# An antibody Fv against a VOC domain-containing protein

The binder covers a surface formed mainly by two helical stretches and an adjoining loop, with a mix of charged, polar and aromatic side chains. This surface belongs to a VOC domain-containing protein from bacteria of the candidate phyla, and the sequence shown may be just one domain of it.

Target sequence: MKSNVAHIYLYVSDLKNSYGFYSKFLTFLDYRETVNKDWGFAFNNGGTSIWFEKARPGYVEKGYHRKRIGLNHLAFRVNSKEEVDKFYTEFLNANEIPTLYETPKPFPEYEEGYYAVYFEDPDRIKLEVAYYP

Starting Fv: VH: QVQLVQSGAEVKKPGASVKVSCKASGYTFLAFFMNWVRQAPGQGLEWMGLIDPLNGNTNYAQKLQGRVTMTTDTSTSTAYMELRSLRSDDTAVYYCARPTVYNSINYWGQGTLVTVSS VL: DIQMTQSPSSLSASVGDRVTITCKASQNIKENLGWYQQKPGKAPKRLIYSASKLQSGVPSRFSGSGSGTEFTLTISNLQPEDFATYYCQQYYSLPHTFGQGTKLEIK

A model of the two together, with the target as the first chain:
């Protein structure tokens, strides 16, 4: 039996701020909006859905931290090194989003031809856009 | 180079309408919201609203609701702001302004003076 | 709506001075605060975003600080070209309101 991730559900601190970020980020990656309600929103690329909802009262103040037990980061695979560079220039730089680890760069310690950029969403959730053969 | 180039100055009578254009270049037009901001003579900056070129969704300042319409033409990468039922206190310079996805405005048009006088 | 109150509304200073302009938000806006410079007849120009991050190409004598409800723009070693009107803007929630402005004049 084989499976794929069907959906991922993220809590965010401010729904409108996250929508402004994710609607442009995910649309750049050819996702389409499938849900937009007062309580949350969702995007889909035909395979995986990504859902967002505001964290409940009392849970916002602690925030997200990638070094706590839980999600370290979320990665999106693209089809070439050139697509990673285009994303870097046309989305990240154009929006003044700083990158992590001096990326985009190769990661041969992972796999020959691996090329990626790392950055953060408004809650400092770590995100990656990567190419690997 | 990101550029926002607006249409020229306009003189209108009370009760008329005005439509200001903002031609964008140097970036992916659909990937960013467009804001409109105005400034009456000797006054501060007033946020008017925004539009998402991708889907046409808008958000307008409450005091302008019902009188303003923001649109885009994606084939020409141009944003439009139309203000109807003009009054003398609508005399202002009108700016288009492009924010980042964090909503901080990092590029401004040159401004369009609209004068409303009887 | 979040109100943004700048102080002072105007000030006079000399070349070489250090000046401070404050902006108070009616609600916590975290770091969602920008500073803009506007000269007569010109569009505004962004100086600072995210409360403290300097726009590329802006001289280092400009700095921003603050978080939550109280924010400061500081201009050190004032130059002739710095005489202008300064605006803060919150972009934490819609509508993205501006402060009323601070006019900086040469003494």
């Amino acid at each position: 039996m084989k499976s794929n991730v069907a959906h991922i559900y993220l809590y965010v601190s401010d729904l409108k701020n996250s929508y402004g970020f994710y609607s442009k980020f995910l649309t750049f990656l050819d996702y389409r909006e499938t849900v937009n309600k007062d309580w949350g929103f969702a995007f889909n690329n035909g395979g995986t859905s990504i859902w967002f909802e505001k964290a409940r009262p009392g849970y916002v103040e602690k925030g997200y931290h990638r070094k706590r037990i839980g999600l370290n980061h979320l990665a999106f695979r693209v089809n070439s090194k050139e697509e990673v560079d285009k994303f870097y220039t046309e989305f990240l730089n154009a929006n003044e989003i700083p990158t992590l680890y001096e990326t985009p760069k190769p990661f041969p310690e992972y796999e020959e031809g691996y090329y990626a950029v790392y950055f953060e969403d408004p809650d400092r959730i770590k995100l990656e856009v990567a190419y690997y053969p | 180079q990101v550029q926002l180039v607006q249409s020229g100055a306009e003189v209108k009578k009370p009760g008329a309408s005005v439509k200001v254009s903002c031609k964008a270049s140097g970036y992916t037009f659909l990937a960013f919201f467009m804001n409109w901001v105005r400034q009456a003579p000797g006054q501060g900056l007033e946020w008017m609203g925004l539009i998402d070129p991708l889907n046409g969704n808008t958000n307008y300042a409450q005091k302008l609701q019902g009188r303003v319409t923001m649109t885009t033409d994606t084939s020409t990468s141009t944003a439009y702001m139309e203000l109807r039922s003009l009054r003398s206190d609508d005399t202002a310079v009108y700016y288009c302004a492009r924010p980042t996805v964090y909503n901080s405005i990092n590029y401004w048009g040159q401004g369009t003076l609209v004068t409303v006088s009887s | 709506d979040i109100q943004m109150t700048q102080s002072p509304s105007s000030l006079s200073a000399s070349v070489g001075d250090r000046v401070t302009i404050t902006c108070k938000a009616s609600q916590n806006i975290k770091e969602n605060l920008g500073w803009y410079q506007q000269k007569p007849g010109k569009a505004p120009k962004r100086l600072i975003y995210s409360a403290s991050k300097l726009q590329s190409g802006v001289p280092s004598r400009f700095s921003g600080s603050g978080s939550g409800t109280e924010f400061t723009l500081t201009i050190s070693n004032l130059q002739p070209e710095d005489f202008a009107t300064y605006y803060c803007q919150q972009y934490y929630s819609l509508p993205h309101t501006f402060g009323q402005g601070t006019k900086l004049e040469i003494k």

Binder residues are marked HC for the heavy chain or LC for the light chain, and unmarked residues belong to the target. Numbering runs sequentially along each chain and follows no antibody scheme. All structures and outcomes here are computed predictions, with no experiment behind them. Each mutant is built on the best design so far, the incumbent, and compared with it.

## CDR-H1 along the helices

With HC A31F/F33Y, the binder is predicted to hold the target more tightly. HC A31 only grazes K24, whereas the phenylalanine lies against T27 and F28. HC 33 rests on K24 with either ring. The added nonpolar contact at HC 31 is a plausible source of the gain, but this mutant cannot separate the two mutations. Both are carried forward.

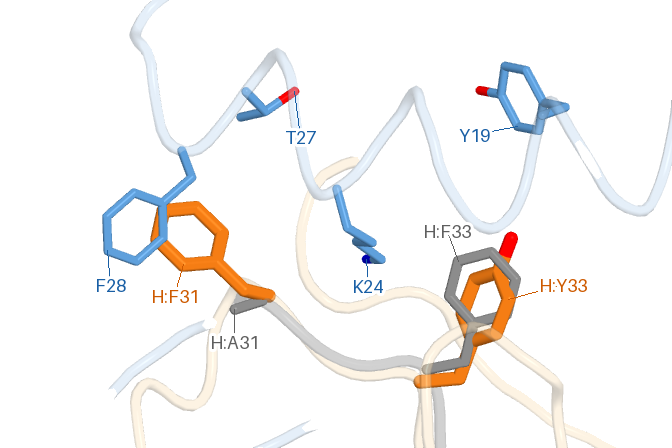
HC A31F/F33Y is shown near target Y19, K24, T27 and F28, with old side chains in gray, new ones in orange and target residues in blue. Throughout, dashed lines are the polar contacts of just the one model drawn; only those that persist from model to model count as bonds in the text.

For HC T28S, the computed effect on binding is favorable. Serine gives up a methyl group but keeps the hydroxyl and the hydrogen bond to E90. Elsewhere, LC K30 and LC Y92 pick up contact with D14, the tyrosine also forming a hydrogen bond, while HC Y102 leaves I97. The local chemistry hardly changes, so the benefit may come from a small shift in how the Fv sits. This mutant becomes the incumbent.

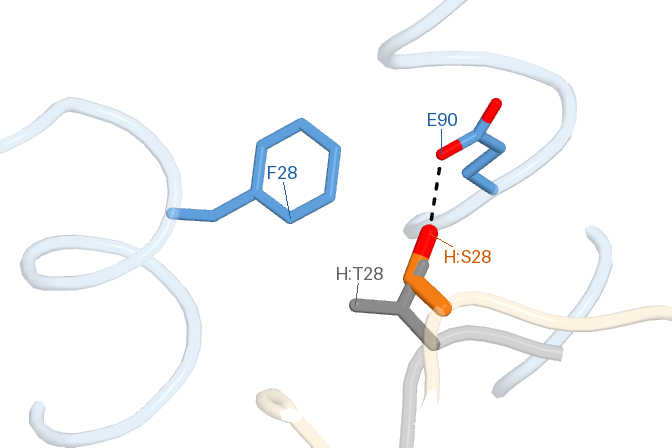
HC T28S is shown with target F28 and E90.

## Around target N95 and E96

Applied to the incumbent, LC Y49R is predicted to leave binding about the same. This framework tyrosine only brushes E96, while arginine forms a salt bridge with it, and HC Y102 regains I97. LC R46 already pairs with E96, so another positive charge may add too little to outweigh the cost of shedding water. The tyrosine stays.

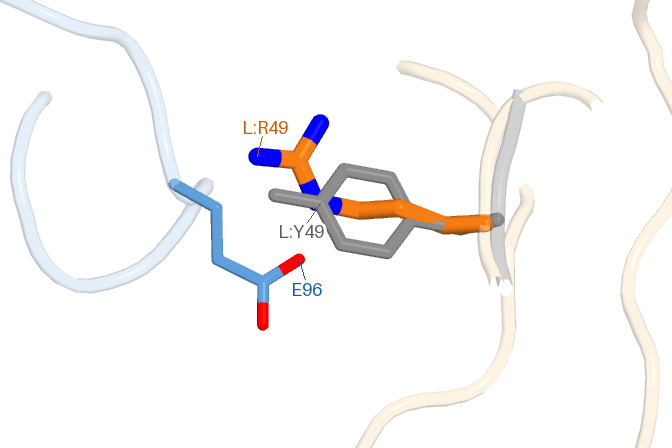
LC Y49R is shown with target E96.

HC F32Y/LC Y49H appears strongly detrimental to modelled binding. HC F32 lies against A94 and N95, whereas the tyrosine contacts and hydrogen-bonds to N95 but leaves A94. LC H49 settles against E96. Other contacts appear at Y19, G20 and K24, yet HC S28 loses its hydrogen bond to E90, HC R98 loses its bond to the A94 backbone, and LC K30 no longer rests on D14. The Fv may be tilting toward one helix at the other's expense, though neither mutation can be singled out. Both are dropped.

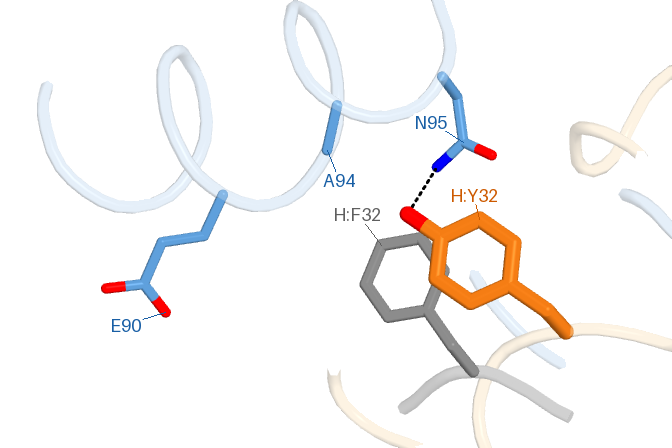
HC F32Y is shown with target E90, A94 and N95.

## CDR-H2 at target K24

HC D52E gives a large loss in predicted affinity. Both acids form a salt bridge with K24, so the contacts do not explain the result. The extra methylene may be hard to accommodate where aspartate already reaches the lysine. HC D52 is retained.

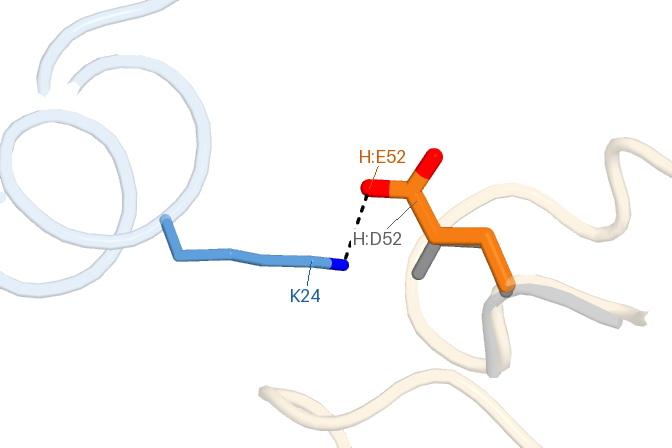
HC D52E is shown with target K24.

## CDR-H1 and CDR-H3 across the helices

With HC F31Y/T100M, the binder is expected to bind far more weakly. In the incumbent, HC F31 covers T27 and F28, and HC T100 in CDR-H3 sits against N95. The mutant cannot be placed reliably on the target, so its contacts are unknown. A hydroxyl on a largely nonpolar patch or a longer side chain beside N95 could each be disruptive. Neither mutation is kept.

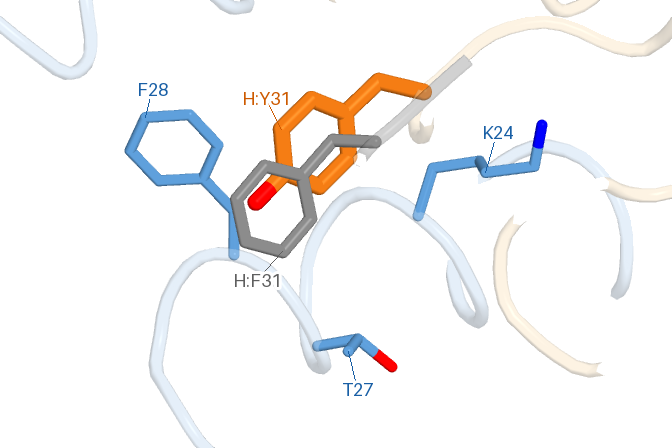
HC F31Y is shown with target K24, T27 and F28.

For HC F31I/F32P, the computed effect is strongly unfavorable. The mutations remove the rings that meet T27 and F28 on one helix and A94 and N95 on the other, and no trustworthy bound arrangement emerges. Proline also restricts the backbone and could reshape CDR-H1, although its own share of the loss is unresolved. The incumbent stands.

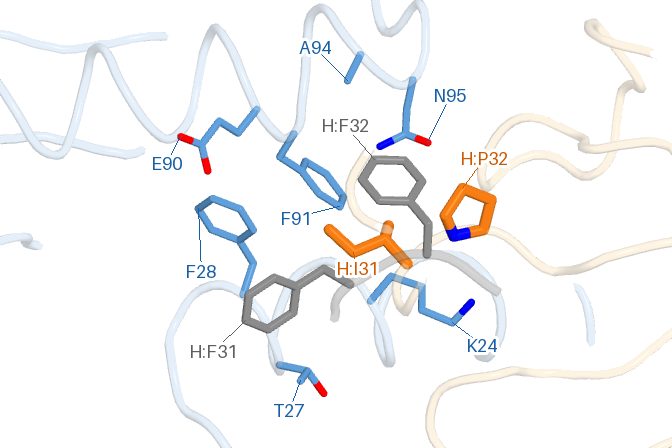
HC F31I/F32P is shown with target K24, T27, F28, E90, F91, A94 and N95.

Applied to the incumbent, HC P99A improves predicted binding. Neither residue at this CDR-H3 position makes lasting contact with the target. However, HC F31 now also reaches K24 and F91, and HC L30 gains a backbone hydrogen bond with K24. In exchange, HC Y102 leaves F21, and LC K30 loses its packing and salt bridge with D14. Removing the proline may relax CDR-H3 and let CDR-H1 settle more fully across the helices. This mutant becomes the incumbent.

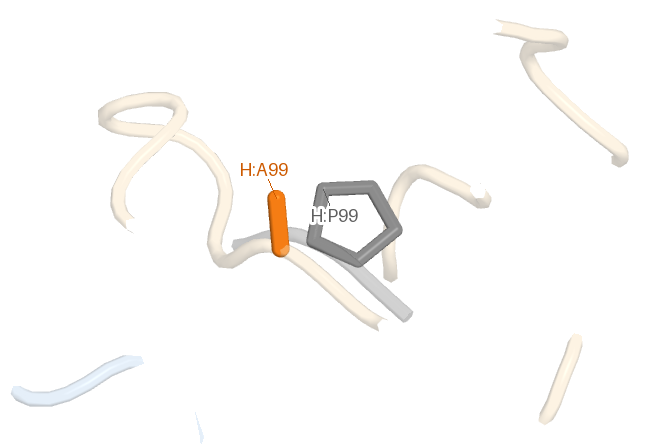
HC P99A is shown with no target residue close enough to be drawn.

HC L30I/F31I appears detrimental to modelled binding. HC I30 preserves the backbone hydrogen bond with K24. HC I31 still touches K24, F28 and F91, but lacks the T27 contact and the backbone hydrogen bond with N95 seen with phenylalanine. HC S28 also loses its bond to E90, and HC L54 comes away from K24. The pair is not carried forward.

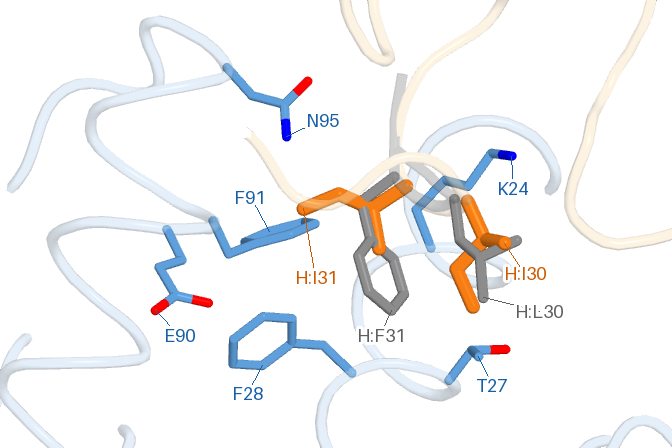
HC L30I/F31I is shown with target K24, T27, F28, E90, F91 and N95.

HC F31I alone gives a loss in predicted affinity. The same links to T27 and N95 disappear, as does the contact between HC L54 and K24, so these losses do not require a mutation at HC 30. Hydrophobicity alone seems insufficient here: a short, branched side chain probably cannot span the helices as the flat ring does. HC F31 stays.

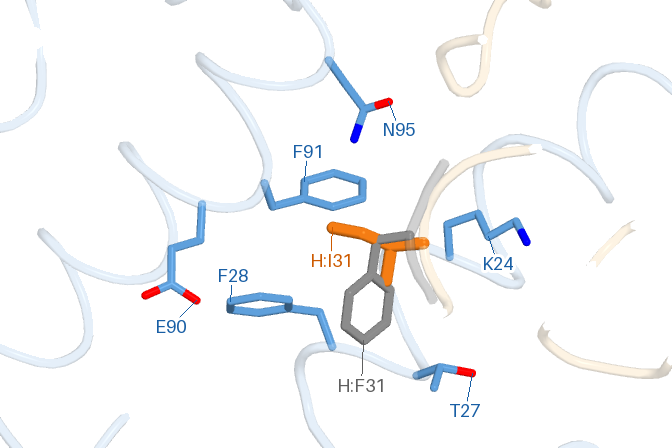
HC F31I is shown with target K24, T27, F28, E90, F91 and N95.

With HC Y33W/T100R, the binder is predicted to hold the target far less tightly. The incumbent sets HC Y33 against K24 and HC T100 against N95, but the mutant's placement is too uncertain to assign contacts. Both replacements are bulkier, so crowding is plausible. Both mutants with a long side chain at HC 100 fare badly, though each carries another mutation that could be responsible. The incumbent is unchanged.

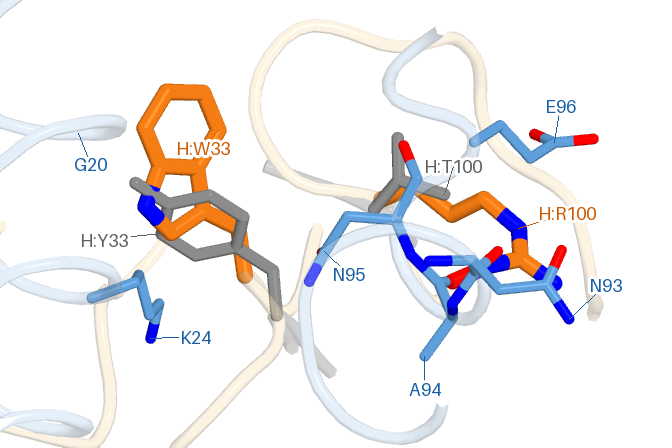
HC Y33W/T100R is shown with target G20, K24, N93, A94, N95 and E96.

For HC Y33L, the computed effect on binding is neutral. Leucine lies against K24 as tyrosine does. This suggests that nonpolar contact with the lysine's hydrocarbon stem is enough, with no need for a ring or hydroxyl. The incumbent keeps HC Y33.

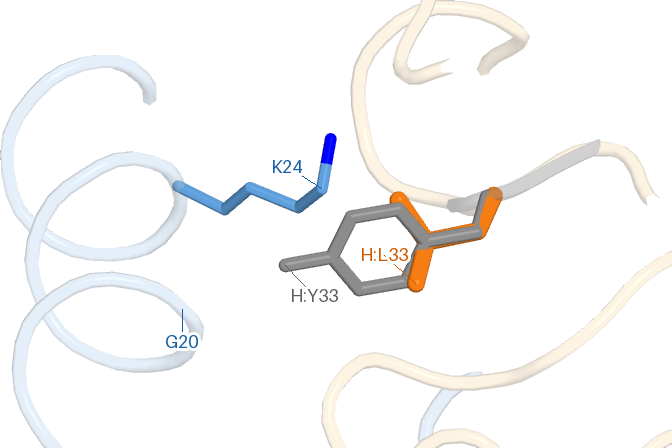
HC Y33L is shown with target G20 and K24.

## The light-chain framework beside target E96

Applied to the incumbent, LC Y49I weakens predicted binding. In this incumbent the tyrosine rests against E96, while isoleucine keeps no consistent hold on the target, probably for lack of reach. HC Y102 gains contact with F21 and HC N106 packs against E96, apparently without making up the difference. The mutation is dropped.

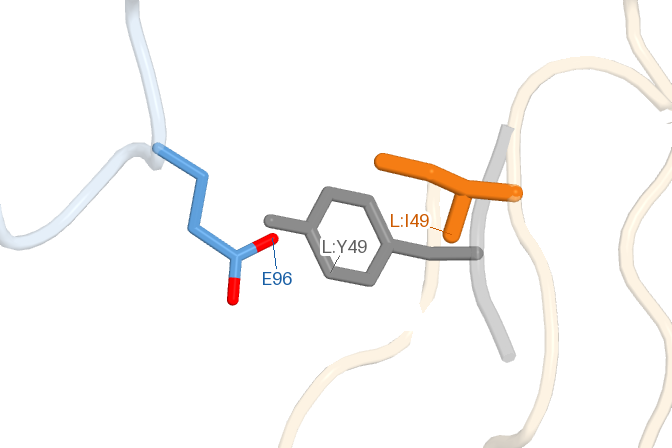
LC Y49I is shown with target E96.

LC Y49E appears detrimental to modelled binding. It replaces the ring's contact with a carboxylate close to that of E96. Repulsion is a likely contributor, consistent with the earlier tolerance of arginine here. LC Y49 remains.

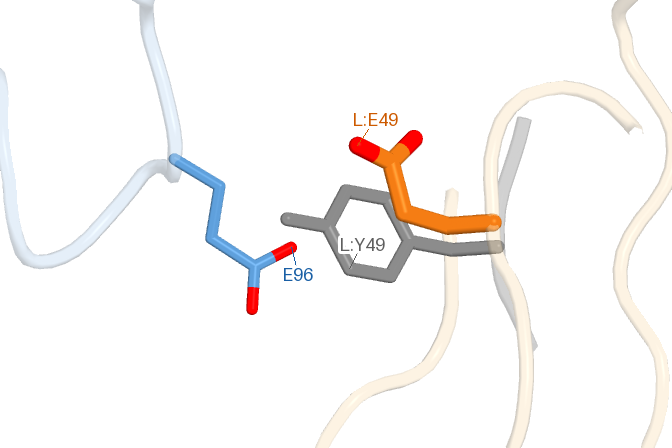
LC Y49E is shown with target E96.

## CDR-H2 over target T27

HC L54V leaves predicted affinity about level. Leucine touches S23, K24 and T27, while the shorter valine reaches only T27. HC Y33 gains a hydrogen bond to K24 as HC L30 loses its backbone bond there, and these changes may roughly balance. The incumbent keeps HC L54.

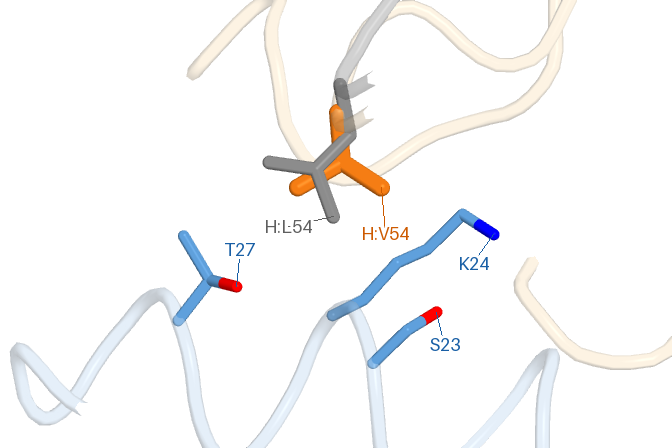
HC L54V is shown with target S23, K24 and T27.

## The interface as a whole

The best design carries HC T28S/A31F/F33Y/P99A with an unchanged light chain. It is predicted to bind far better than the starting Fv, and its interface is modelled with confidence.

Final Fv: VH: QVQLVQSGAEVKKPGASVKVSCKASGYSFLFFYMNWVRQAPGQGLEWMGLIDPLNGNTNYAQKLQGRVTMTTDTSTSTAYMELRSLRSDDTAVYYCARATVYNSINYWGQGTLVTVSS VL: DIQMTQSPSSLSASVGDRVTITCKASQNIKENLGWYQQKPGKAPKRLIYSASKLQSGVPSRFSGSGSGTEFTLTISNLQPEDFATYYCQQYYSLPHTFGQGTKLEIK

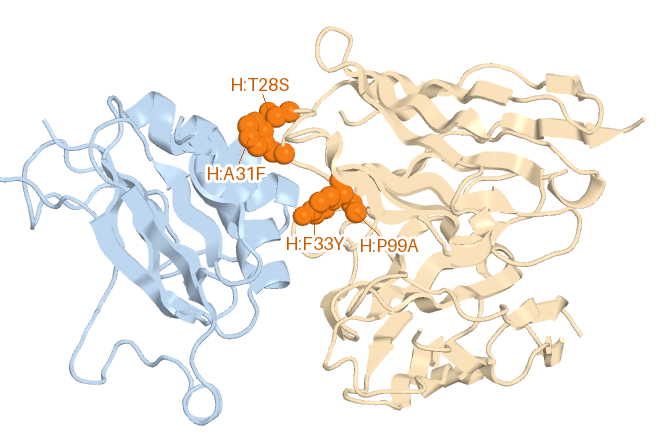
The whole final complex is shown with the target in pale blue, the binder in pale orange and the side chains that differ from the start as orange spheres.

The predictions favor a binder that bridges both helices with CDR-H1. Phenylalanine is preferred at HC 31, where it spans K24, T27, F28 and F91. Beside it, HC F32 covers A94 and N95, and serine is favored over threonine at HC 28, opposite E90. Target K24 is best served by the short acid HC D52 and by tyrosine or leucine at HC 33, while HC 54 accepts leucine or valine over T27.

In CDR-H3, alanine is favored over proline at HC 99, apparently through an indirect effect. HC V101 sits among F21, K24, F91, N95 and I97, and in the light chain LC R46 pairs with E96. Both look worth preserving, though neither is tested by mutation. At LC 49, tyrosine or arginine suits E96.

The predictions argue against isoleucine at HC 31, glutamate at HC 52, and isoleucine or glutamate at LC 49. Tyrosine at HC 31, tyrosine or proline at HC 32, tryptophan at HC 33, long side chains at HC 100 and histidine at LC 49 also call for caution, but the evidence against them comes only from paired mutations.